Mutating a nanobody against a DUF1573 domain-containing protein

The target, a DUF1573 domain-containing protein: MKNIILIITFFTILSQQFPTLEFDKKIYDFKKIKPNTTVTATFKLTNKSNKVPLIIYSVSTTCGCTTAKAPKIIKPSQSDFIIIKFDSRGYNGLINKDIVVITNTKNEYDKLTIKGNVSN

The starting binder, a 125-residue nanobody: QVQLVESGGGSVQAGGSLRLSCVASGDISNIKIMGWFRQAPGKEREGVAALLVRPGLAYYADSVKGRFTVSLDNAKNTVYLQMNSLKPEDTALYYCAAADRYSNNLFDPGDMDYWGQGTQVTVSA

Numbering is sequential along each chain and follows no antibody scheme. The site includes a hydrophobic strand surface (target V100, I102 and Y109), charged residues (K97, D98 and E108), and a strand running into a loop (S58 to G64). The binder's CDR2 loop starts mainly on the hydrophobic surface, and its CDR3 loop follows the stretch around target T61. All structures and changes in binding described here are computed, not measured.

Round 1 makes P55F in CDR2, where proline rests against target Y109. How does this variant compare with the starting design in predicted affinity?

Prediction: It far outperforms the start and becomes the running best. F55 keeps target Y109 and adds I102 and E108, so the larger ring probably covers more of the hydrophobic surface.

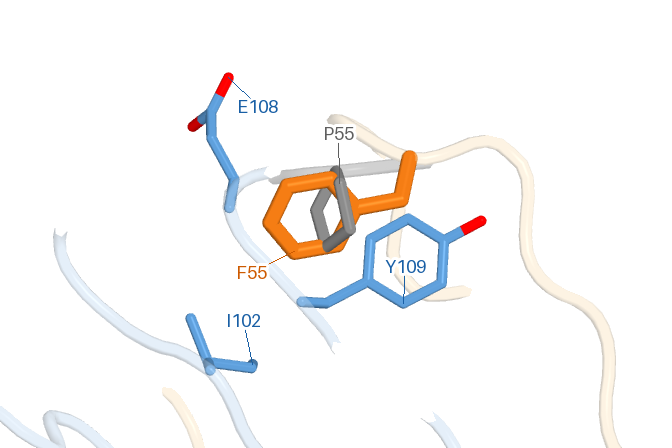
P55F beside target I102, E108 and Y109, with the old side chain gray, the new one orange and target residues blue. In every panel, a dashed line is a polar contact in that particular model; the discussion ignores those that don't recur across predictions.

Round 2 makes L52I+S103I. In CDR2, L52 touches target V100; in CDR3, the S103 backbone hydrogen-bonds to target S60. Is the variant modelled as tighter or looser than the running best?

Prediction: Tighter, and both mutations are kept. I52 still meets target V100, while the I103 backbone adds a bond to target S58. Either mutation could account for the gain.

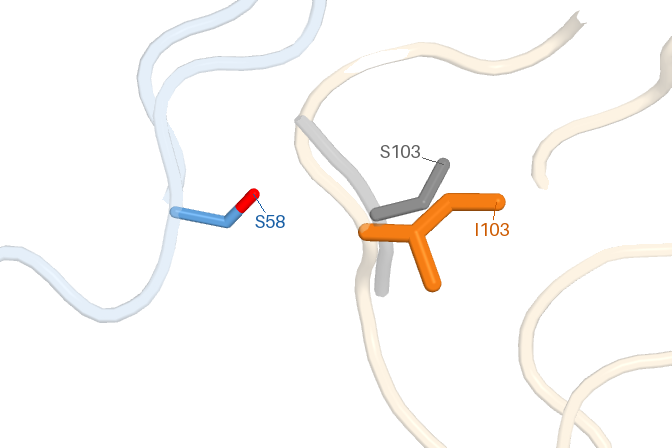
S103I with target S58.

Round 3 makes Y59Q+N105W+F107L. Y59 in CDR2 lies against target T62, D98 and V100. In CDR3, N105 grazes target T61 to C63 and F107 meets T62. Is this a predicted upgrade for binding?

Prediction: No, it's a large downgrade. W105 gains contacts along target T62 to G64 and L107 keeps T62, but Q59 loses D98 and V100, and I103 loses its bond to S58. Removing the tyrosine ring may cost more than the new contacts repay.

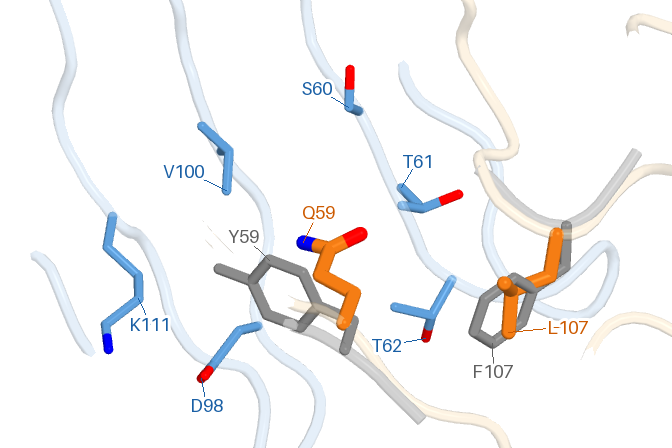
Y59Q+F107L with target T62, D98, V100 and nearby residues.

Round 4 makes F55R, replacing the ring that covers target I102, E108 and Y109. Does it strengthen or weaken the modelled complex?

Prediction: Weakens it greatly. R55 forms a salt bridge with target E108 and hydrogen-bonds to the backbone of K106 and N107, but leaves I102 and Y109. Binder L57 also loses target V100. These polar contacts seem a poor substitute for hydrophobic packing.

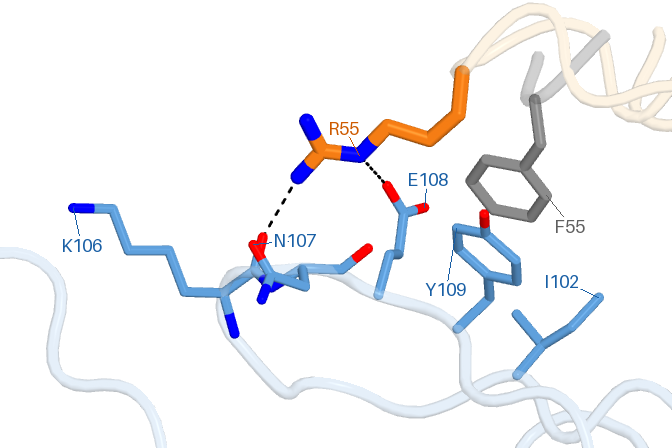
F55R with target I102 and K106 to Y109.

Round 5 makes G56S+D100E+I103S. Binder G56 (CDR2) and D100 (CDR3) have no lasting contact, while the I103 backbone bonds to target S58 and S60. Is the change neutral for predicted binding?

Prediction: No, it's detrimental. S56 and E100 remain unengaged, and S103 bonds only to target S60. Together with round 2, this suggests isoleucine suits 103 better than serine, though neither round isolates it.

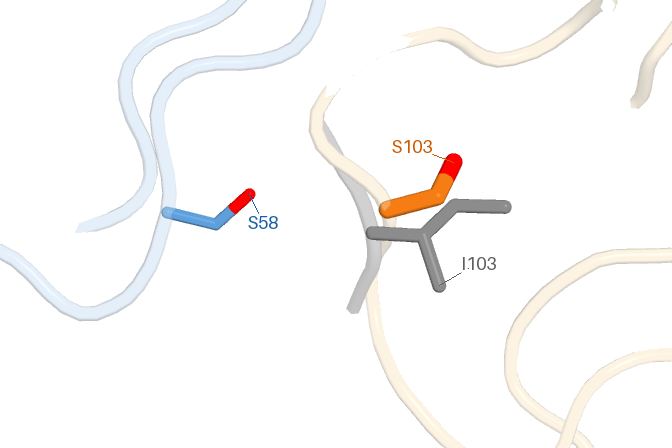
I103S with target S58.

Round 6 makes I52F+N104S+D111E. I52 touches target V100. In CDR3, the N104 backbone bonds to target T61 and D111 has no steady partner. How does the variant's computed affinity compare with the running best?

Prediction: It comes out ahead, and all three mutations carry forward. F52 spans target S60, V100 and I102, S104 keeps the backbone bonds, and E111 stays unengaged. Binder Y59 gains a hydrogen bond to target D98, while I103 loses its bond to S58. The ring's broader packing is a plausible cause, though it is not tested alone.

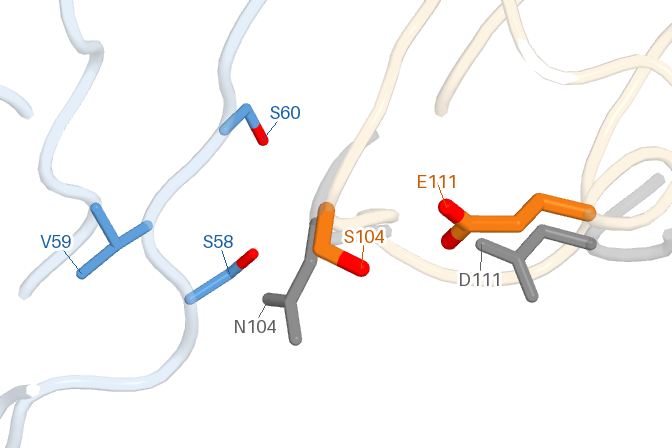
N104S+D111E with target S58, V59 and S60.

Round 7 makes R54S+F55W+L57F, all in CDR2. R54 forms a salt bridge with target E108, F55 covers I102, E108 and Y109, and L57 meets V100 and Y109. Is the expected binding tighter or looser than that of the running best?

Prediction: Much looser. W55 keeps the same target partners, but S54 loses E108 and F57 loses V100. The missing charge pair and a poorer fit of bulkier rings may both contribute.

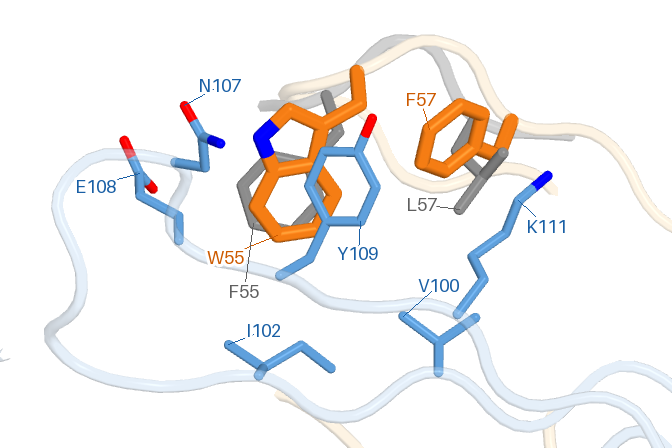
F55W+L57F with target residues including V100, I102, E108 and Y109.

Round 8 makes Y59T+N105L+F107S. Y59 lies against target T62, D98 and V100 and bonds to D98, N105 bonds to the C63 backbone, and F107 touches T62. Is this an upgrade in modelled binding?

Prediction: No, it's a steep downgrade. T59 only brushes target T62, S107 disengages, and L105 trades C63 for a backbone bond to S60. Binder S104 loses its bonds to target T61, and L106 its packing against S60, suggesting that CDR3 sits less well.

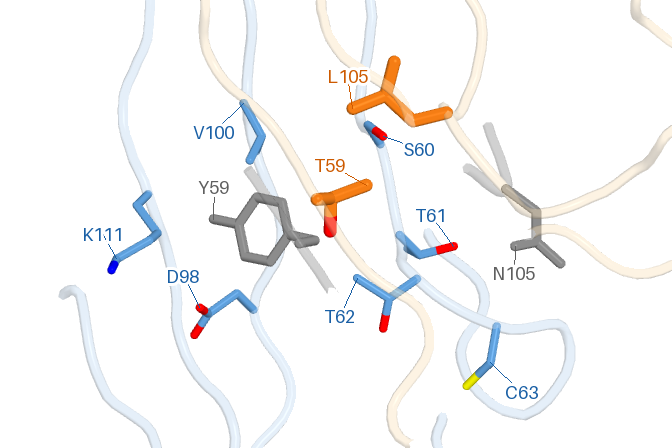
Y59T+N105L with target S60 to C63, D98 and V100.

Round 9 makes S104P, at a residue whose backbone bonds to target T61. Is it neutral as far as predicted binding goes?

Prediction: Yes, about neutral, and the running best keeps serine. P104 retains the same bonds. Proline has no backbone NH, so they probably use the carbonyl, which asparagine and serine also supply.

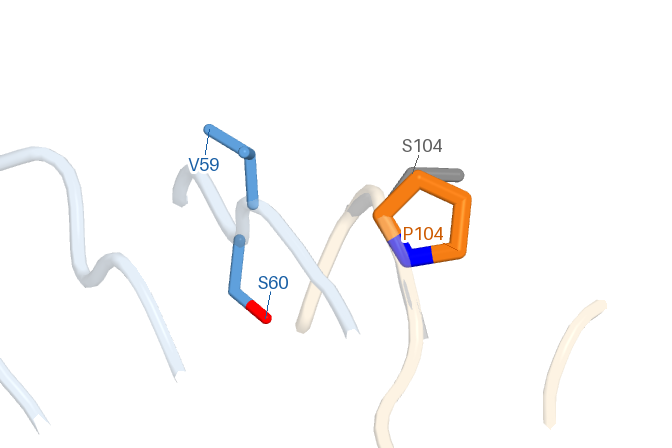
S104P with target V59 and S60.

Round 10 makes R54G+N105F+F107H, at residues that contact target E108, C63 and T62 respectively. How does its predicted affinity compare with the running best?

Prediction: It falls far short. H107 keeps target T62, reaches C63 and bonds to the G64 backbone, but G54 has no salt bridge and F105 only skims T61. Binder Y59 also loses its bond to target D98. The lost polar contacts may outweigh the gains.

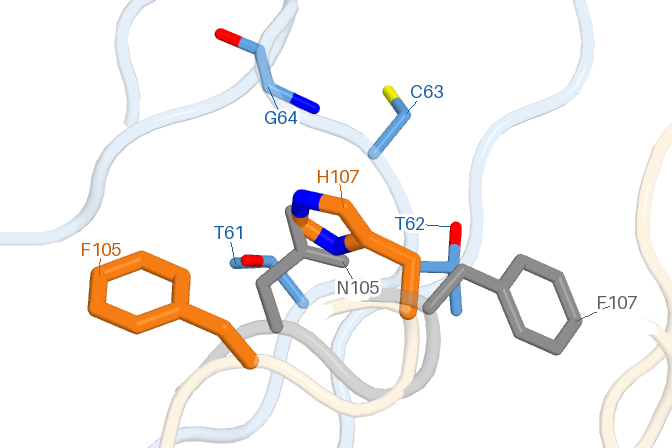
N105F+F107H with target T61 to G64.

Round 11 makes F52L+F55I+I103N. The two rings together cover target S60, V100, I102, E108 and Y109, and the I103 backbone bonds to S60. Is the variant computed to bind more tightly or more loosely?

Prediction: Far more loosely. L52 keeps only target V100 and I55 loses E108, while N103 retains the backbone bond. Binder R54, L57 and Y59 also lose contacts, so the smaller side chains may unsettle CDR2 as a whole.

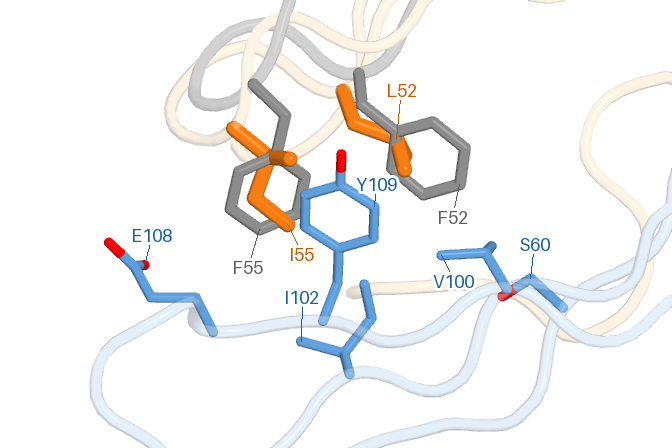
F52L+F55I with target S60, V100, I102, E108 and Y109.

Round 12 makes F55Q+I103T+N105P. F55 covers target I102, E108 and Y109, I103 bonds to S60, and N105 touches and bonds to C63. Is this a predicted upgrade over the running best?

Prediction: No, it's a sideways move and is not kept. Q55 still meets target I102 and Y109, T103 keeps the S60 bond, and P105 touches C63 without bonding. Binder S104 rearranges its bonds to target T61 and now touches S60. Glutamine may be tolerated because it preserves the packing that arginine lost, though the other mutations could be compensating.

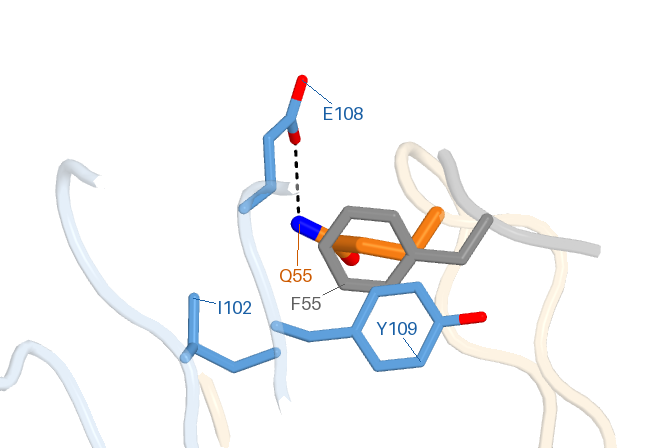
F55Q with target I102, E108 and Y109.

Round 13 makes F52L+N105D. F52 spans target S60, V100 and I102, and N105 bonds to the C63 backbone. Does the pair strengthen or weaken the modelled complex?

Prediction: Weakens it. D105 keeps target C63 and adds a bond to the G64 backbone, but L52 hardly reaches V100 and I102, and Y59 loses its D98 bond. Thinner packing at 52 is a likely reason, although the new charge may also matter.

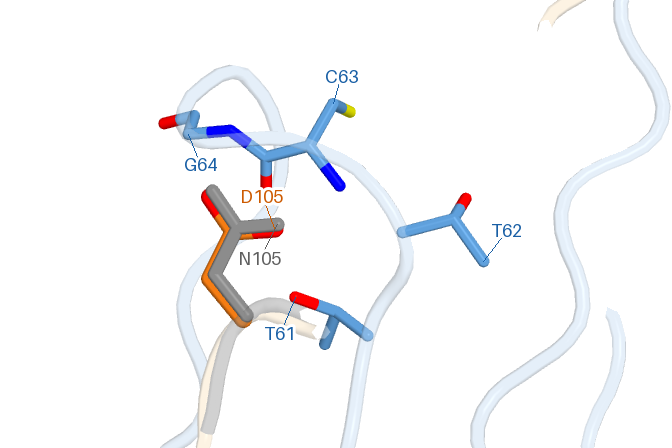
N105D with target T61 to G64.

Round 14 makes R54L+F55L+Y102R. R54 pairs with target E108, and F55 covers I102, E108 and Y109. Binder Y102, in CDR3, rests against target S58 and I102. Is the change expected to be neutral for binding?

Prediction: No, it's highly detrimental. L54 disengages, L55 loses target Y109, and R102 trades target I102 for Y57. Losing the salt bridge and hydrophobic cover together probably explains the drop.

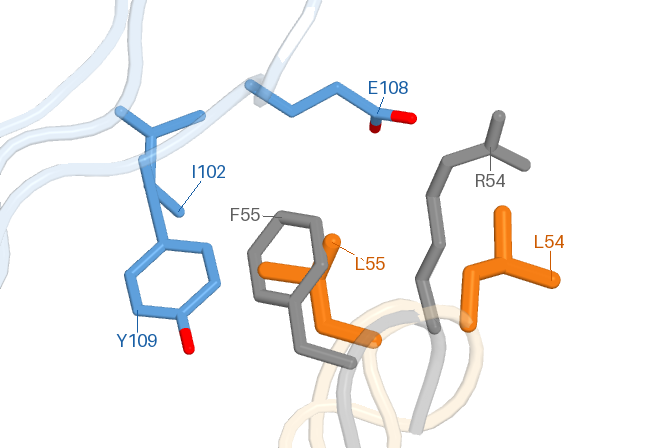
R54L+F55L with target I102, E108 and Y109.

Round 15 makes F52N+Y102W. F52 covers target S60, V100 and I102, and binder Y102 meets target S58 and I102. How does the variant compare with the running best in computed affinity?

Prediction: It falls short by a wide margin. W102 keeps the same partners, but N52 only grazes target I102, and binder Y59 comes away from target D98. A small polar residue at 52 seems ill-suited to this hydrophobic surface, though tryptophan may share the blame.

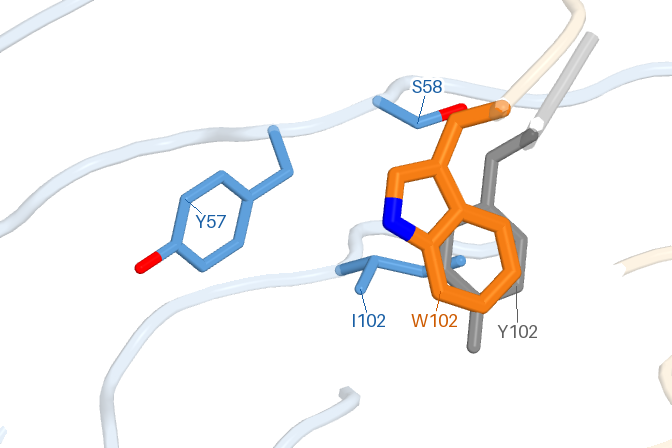
Y102W with target Y57, S58 and I102.

The overall best comes from round 6. It carries L52F+P55F+S103I+N104S+D111E relative to the start and is predicted to bind far better.

Its sequence: QVQLVESGGGSVQAGGSLRLSCVASGDISNIKIMGWFRQAPGKEREGVAALFVRFGLAYYADSVKGRFTVSLDNAKNTVYLQMNSLKPEDTALYYCAAADRYISNLFDPGEMDYWGQGTQVTVSA

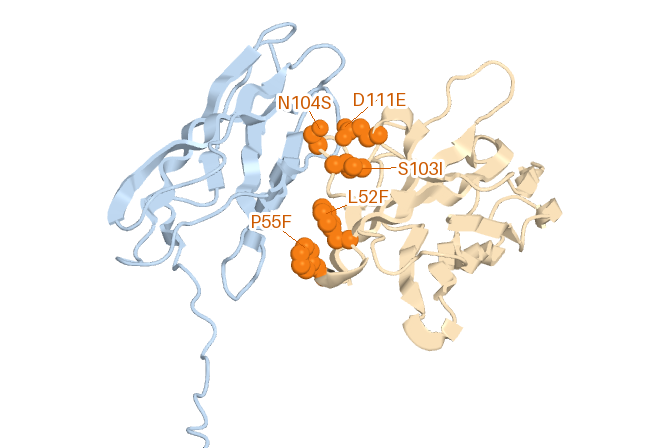
The whole final complex, with the target pale blue, the binder pale orange and side chains that differ from the start as orange spheres.

What does this target want from a binder? The predictions favor broad cover of target V100, I102 and Y109, supplied by phenylalanines at binder 52 and 55, with L57 and Y102 alongside. Only P55F is shown to help on its own, and glutamine at 55 is tolerated in one combination. Around this patch, the favored design pairs R54 with target E108, Y59 with target D98, and framework D62, which is never varied, with target K97.

CDR3 holds target S60 and T61 largely through the backbone of binder 103, 104 and 106, and 104 accepts serine or proline. Binder N105 and F107 meet target C63 and T62. The predictions disfavor arginine at 55, as well as combinations that shrink F52, remove R54, or replace Y59 and F107 while putting a large hydrophobic residue at 105. Extra hydrogen bonds do not rescue the variants that give up this central packing.